Substitutions in a nanobody against a Parvibaculaceae ester cyclase

The target is an ester cyclase from Parvibaculaceae: MDMHNFAKTAQTAFNARDIKTLATQWADDLEYLGPDGAPVTGKEHSIAREEAIWAGVPDIKVSLTCFTAEGDRGVLQGTMSGTHTGTLSTADGTFPPTGKKVVIDFVALFDFENGLAKRERVYYDRAALAAQLTGA

The starting binder is a nanobody, numbered sequentially along its chain: QVKLEESGGGLVQAGGSLRLSCAASGSISSIFQYGWFRQAPGKEREFVADIKVSDDSTYYADSVKGRFTIYRDNYKNTVYLQMNSLKPEDTAVYYCNANDRKKGKAYWGQGTQVTVSS

Backbone model:
Amino acid sequence: MDMHNFAKTAQTAFNARDIKTLATQWADDLEYLGPDGAPVTGKEHSIAREEAIWAGVPDIKVSLTCFTAEGDRGVLQGTMSGTHTGTLSTADGTFPPTGKKVVIDFVALFDFENGLAKRERVYYDRAALAAQLTGA
Amino acid sequence: QVKLEESGGGLVQAGGSLRLSCAASGSISSIFQYGWFRQAPGKEREFVADIKVSDDSTYYADSVKGRFTIYRDNYKNTVYLQMNSLKPEDTAVYYCNANDRKKGKAYWGQGTQVTVSS
């Protein structure tokens, strides 16, 4: 798997709000597992998740800092940052706008099949994000 | 490039009303949401209200629900905040916000002062 090209495409498309290009890298039955541990199958759910992020943090940018692969398994590391000026819908609930700056460090693991992402598992510190949004 | 110009702030007695205006100009065709935030002296900026461009659906902070109304005039590209039953704790600088998720931008006005005397 060309993890460099996968990561470059993902970063460029995310930051350009180009959901069509982002989704070209996903299998139709992409399985997503976030920090809440509730797996969801179907790339339409990943499309909706990205659009919910853009709605809640409209100026969000992703910066990928590390990427590596072995065979059909890959890892991305990065940071998302922006201002919480919209309603942010997450698996943990709906958060009304706060106007606060948010910074999320994350790791995403991928399993690839036929050159497409078939499984994605994402890790980030949920408590750290909640503290930024609530001031705790 | 988007420009937001607030007006309508001022001094008002508790229980009174004011209407804030935010005129949007420039590259506004992909703005999906307008909002109002406020900042009182010594406090962090906080959310007041927002309105979605697609269907005019609104959302309010609990502290202003029932007293404040956000609405827009699409032909004038202007967002309003009608503030009724004003309280001294509503005293703040009020900022207009416009969000463009397609361009990945959040725009802010310069702010307008609202002072509620008791």

All structures and binding outcomes here come from computed models of the complex, not from measurements.

The first step substitutes N to Y at position 99, in the binder's CDR3. N99 rests against target P58 and hydrogen bonds to both the backbone and side chain of target T85. The variant comes out far behind in the prediction. It has no reliable binding pose, possibly because tyrosine cannot reproduce asparagine's close polar fit.

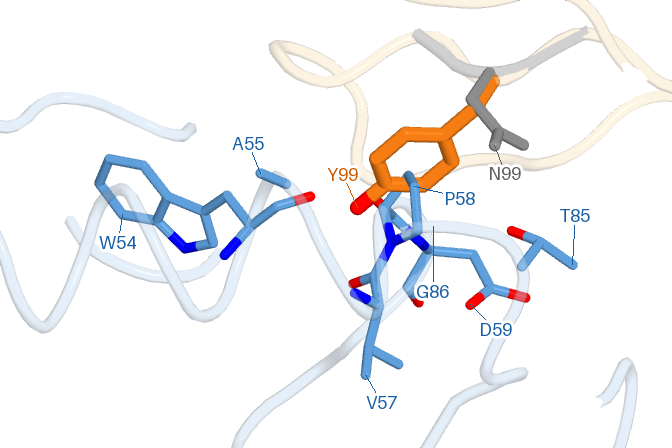
N to Y at position 99, overlaid on the parent pose, with the old side chain gray, the new one orange and target residues, including P58 and T85, blue. These views use one predicted model apiece and draw its polar contacts as dashes; a bond that most other predictions lack is treated as absent in the text.

The next step pairs F to R at position 32 in CDR1 with G to L at position 104 in CDR3. F32 lies against target A55 and P58, while G104 grazes target R17, P58 and D59. The prediction puts this pair far behind the parent sequence. No dependable pose emerges, and the two effects cannot be separated here.

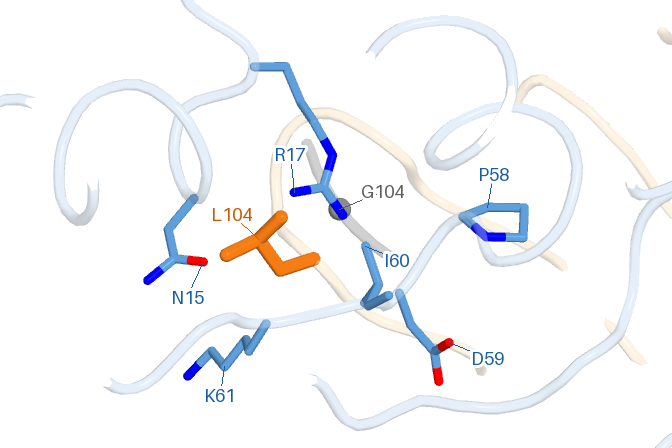
G to L at position 104, near target R17, P58 and D59.

Q to N at position 33 comes with G to F at position 104. Q33, in CDR1, hydrogen bonds to the backbone of target T85, and G104 sits at the edge of contact. This variant comes out far behind, with no convincing placement on the target. A shorter amide might lose its reach, or the ring might crowd the loop.

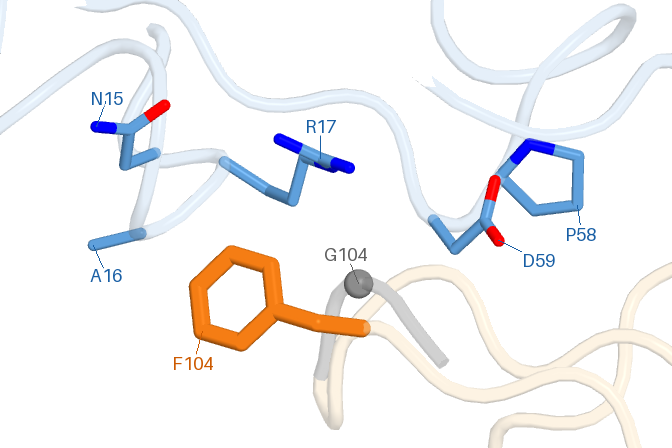
G to F at position 104, near target A16, R17 and P58.

Two CDR3 substitutions follow, N to F at position 97 and K to Y at position 105. N97 only brushes target T85, as K105 does target P58 and D59. Together they fall far behind in the prediction. The pose is uncertain, suggesting that light contact need not mean room for an aromatic ring.

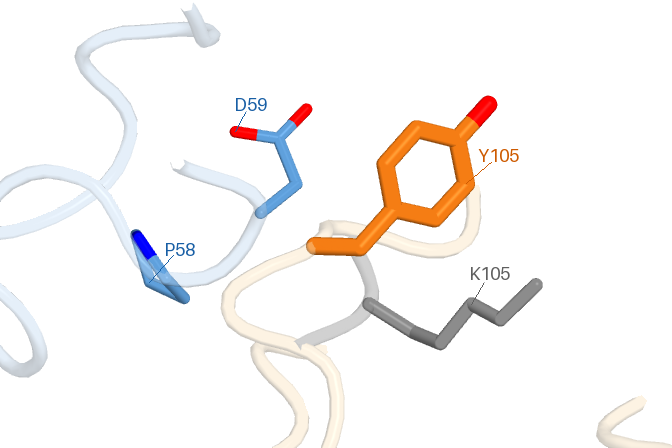
K to Y at position 105, overlaid on the parent pose beside target P58 and D59.

G to L at position 104 is now made alone, replacing the glycine that skims target R17, P58 and D59. It comes out far behind the parent sequence. This substitution is thus enough to lose a reliable pose, perhaps because the loop needs glycine's small size or backbone freedom.

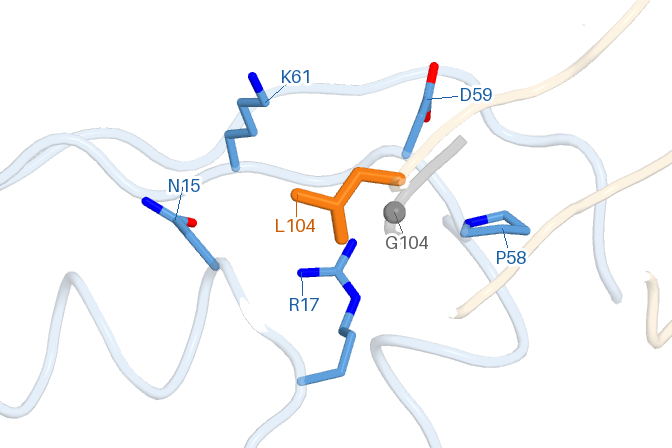
G to L at position 104, with target R17, P58, D59 and K61.

F to G at position 32 is combined with Y to S at position 59 in CDR2. F32 meets target A55 and P58, and Y59 lies on target P96 and P97. The variant comes out about level in the prediction, and the parent sequence stays. Neither new residue keeps a steady contact, but binder F37 gains packing against target T98 and binder N97 against target T85, which may compensate. Neither lost ring appears essential.

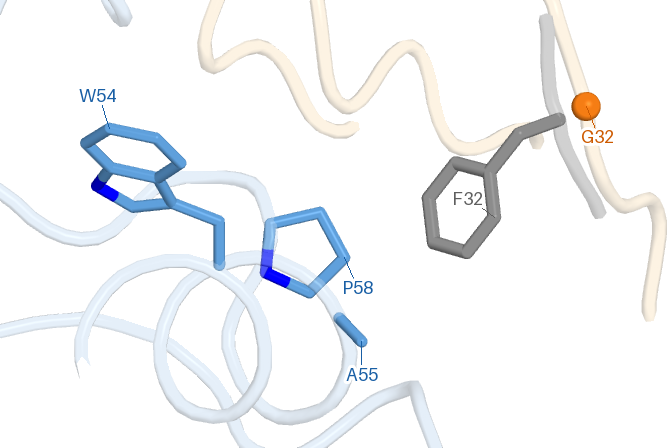
F to G at position 32, near target W54, A55 and P58.

Y to S at position 59 is then paired with G to L at position 104, changing the ring on target P96 and P97 and the glycine near target P58. The result lands far behind. No trustworthy pose is found, as with L104 alone.

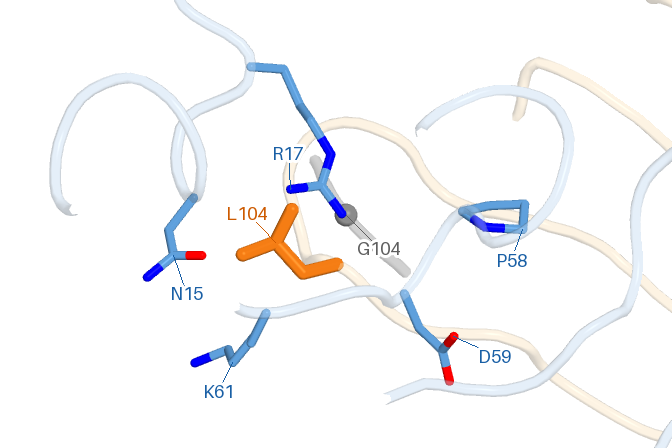
G to L at position 104, beside target N15, R17 and D59.

Another step makes Q to F at position 33 and G to N at position 104. Q33 bonds to the target T85 backbone, while G104 lightly meets target R17, P58 and D59. In the prediction, the pair trails far behind. The pose is unresolved; phenylalanine cannot make glutamine's hydrogen bond, and even a polar replacement for glycine may fit poorly.

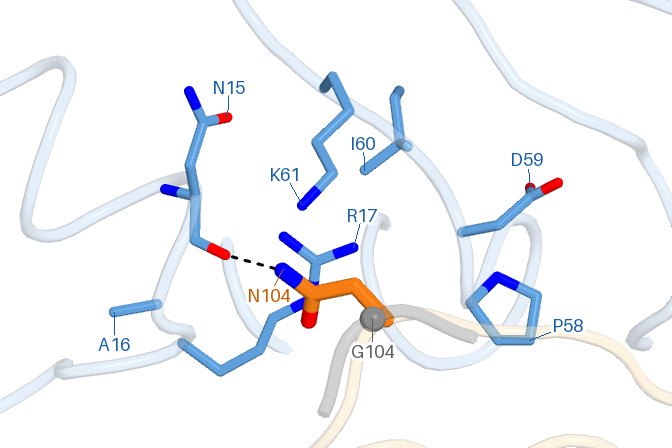
G to N at position 104, near target R17, P58 and D59.

N to S at position 99 shortens the residue that touches target P58 and bonds to target T85. Serine comes out far behind, without a reliable pose. Since both a small polar residue and a large one fare badly, asparagine's particular length and amide geometry probably matter.

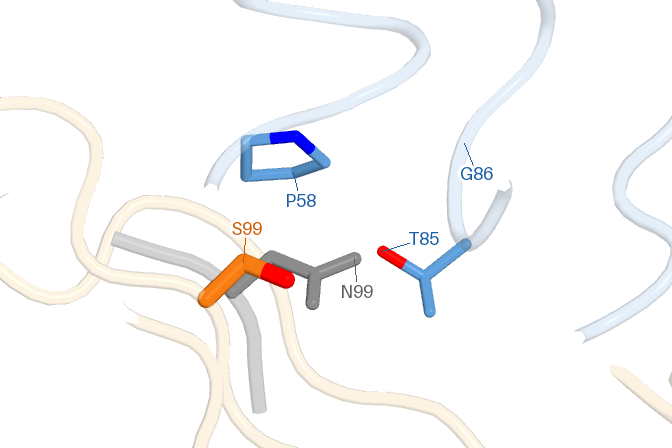
N to S at position 99, with target P58, T85 and G86.

Next come F to L at position 32 and Y to Q at position 59. The old rings cover target A55 and P58, and target P96 and P97, respectively. This variant comes out ahead in the prediction and becomes the parent sequence. L32 makes no lasting contact, while Q59 packs against target P97 and adds a hydrogen bond to target T87. That bond may help, although neither substitution is tested alone.

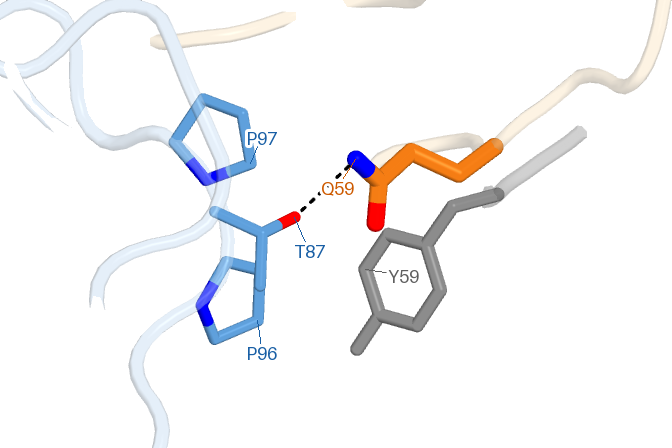
Y to Q at position 59, with target T87, P96 and P97.

Q to Y at position 59 accompanies N to F at position 99. In the parent sequence, Q59 bonds to target T87 and touches P97, and N99 bonds to target T85 and touches P58. The combination falls far behind and has no dependable pose. Tyrosine at 59 was compatible with the starting pose, so losing the amide at 99 is the likelier cause.

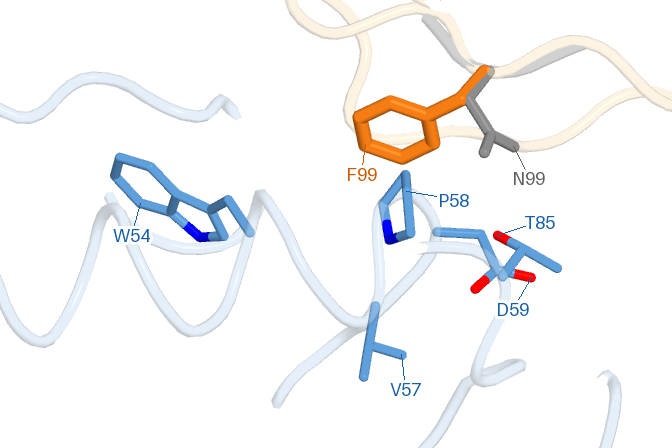
N to F at position 99, overlaid on the parent pose near target P58 and T85.

Q to V at position 59 is joined by D to M at position 100 in CDR3. Q59 engages target T87 and P97, whereas D100 scarcely reaches target P58. The prediction places the variant far behind. With no credible pose, contacts cannot explain why.

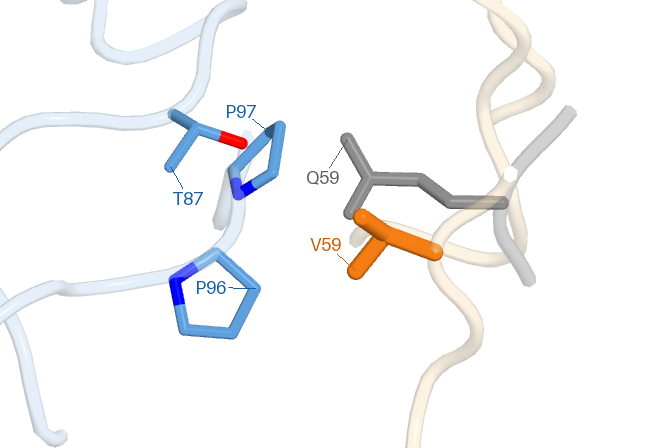
Q to V at position 59, near target T87, P96 and P97.

The following step makes Q to I at position 59 and R to V at position 101 in CDR3. Q59 contacts target T87 and P97; R101 lies against target W54 and A55 and bonds through its backbone to target R17. The pair comes out ahead, and both substitutions enter the parent sequence. I59 only grazes target T87 and P96, while V101 packs against target W54, A55 and P58. A compact hydrophobic residue may suit that nonpolar patch well enough to offset the lost hydrogen bonds, but the gain belongs to the pair.

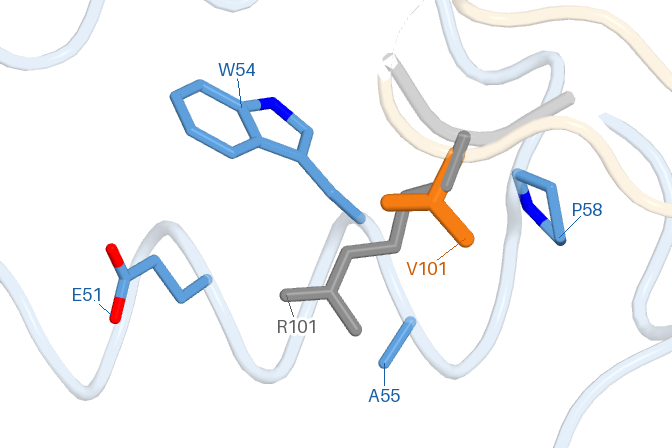
R to V at position 101, with target W54, A55 and P58.

N to I at position 99 replaces the amide that rests on target P58 and bonds to the backbone and side chain of target T85. Isoleucine comes out far behind in the prediction. No reliable pose remains, suggesting that similar size cannot stand in for hydrogen bonding.

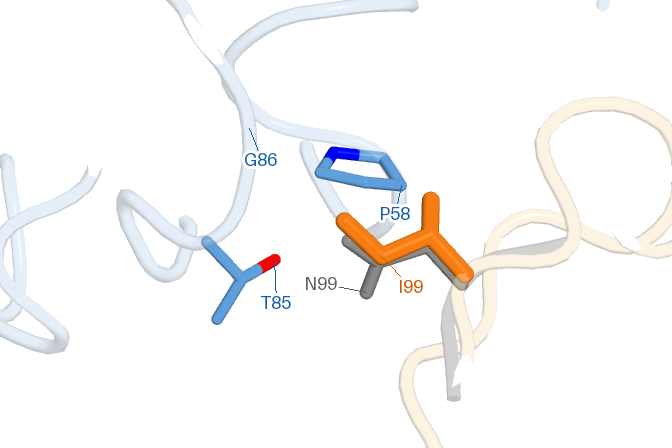
N to I at position 99, near target P58, T85 and G86.

D to Y at position 50 changes a CDR2 residue in faint contact with target P97. The prediction puts it ahead, and Y50 joins the parent sequence. Both Y50 and binder I59 now pack against target P97, and binder Q33 gains a hydrogen bond to the target A55 backbone. Meanwhile, binder F37 loses its packing with target P97 and T98, and binder N99 its bond to the target T85 backbone. Aromatic rings stack well on proline, which plausibly explains the net gain.

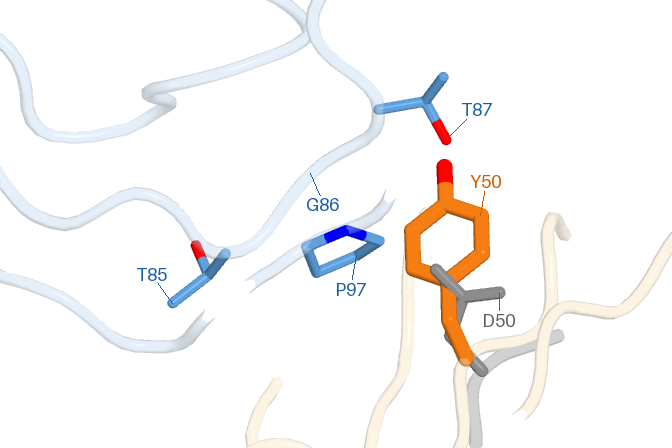
D to Y at position 50, with target T85, T87 and P97.

N to K at position 99 is made with G to A at position 104. N99 contacts target P58 and T85, and G104 skims target R17, P58, D59 and K61. This variant comes out far behind, with no convincing pose. Both positions have been sensitive on their own, so either could be responsible.

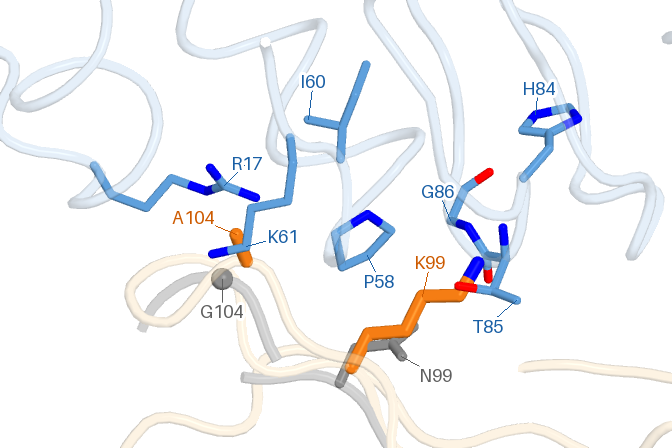
N to K at position 99 and G to A at position 104, overlaid on the parent pose near target R17, P58 and T85.

Q to M at position 33 is paired with V to I at position 101. Q33 bonds to the target A55 backbone, and V101 sits against target W54, A55 and P58. The pair ends up far behind in the prediction. I101 keeps valine's partners, but M33 merely brushes target A55, P58 and G86. Binder I59 loses its packing with target P97, while binder F37 regains target P97 and T98. The missing hydrogen bond is a plausible cause, though extra bulk at 101 may contribute.

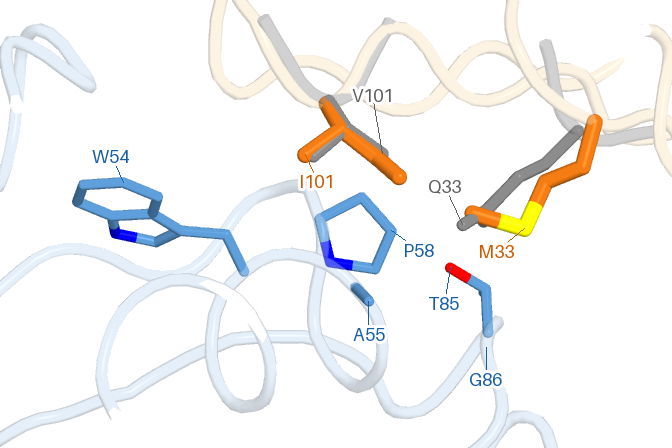
V to I at position 101 and Q to M at position 33, near target W54, A55, P58 and G86.

The best design carries F to L at position 32, D to Y at position 50, Y to I at position 59 and R to V at position 101. It comes out far ahead of the starting nanobody in the prediction, with a confidently modelled interface.

Its sequence is: QVKLEESGGGLVQAGGSLRLSCAASGSISSILQYGWFRQAPGKEREFVAYIKVSDDSTIYADSVKGRFTIYRDNYKNTVYLQMNSLKPEDTAVYYCNANDVKKGKAYWGQGTQVTVSS

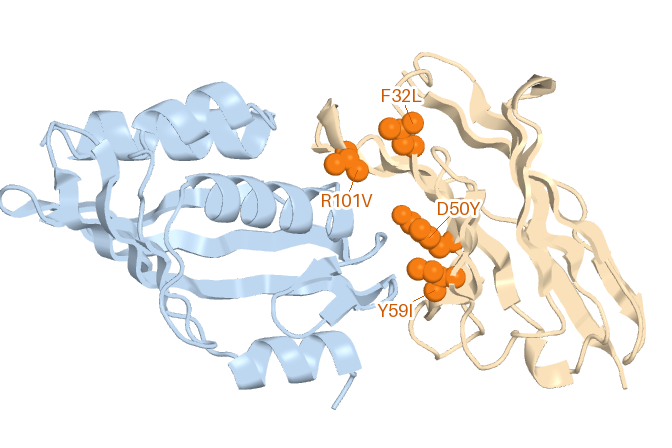
The whole final complex, with the target pale blue, the binder pale orange and side chains that differ from the start as orange spheres.

Against this target, the predictions favor a precise polar center flanked by hydrophobic packing. At the center, binder N99 bonds to target T85 and touches P58, while binder Q33 offers an amide to the target A55 backbone. Binder F37, N97 and W108 also gather around target T85. On one flank, the favored design sets a compact valine at 101 against target W54, A55 and P58. On the other, binder F47, Y50 and I59 surround target P97. The salt bridge from binder E44 to target K100 and the contact of binder A106 with target D59 persist, though neither is tested.

The predictions disfavor replacing binder N99, whether with smaller, larger or nonpolar residues. They also favor keeping binder G104 and Q33, although apart from leucine at 104, that evidence comes from paired substitutions. Binder positions 32 and 59 appear more tolerant, and neither needs an aromatic ring for predicted binding.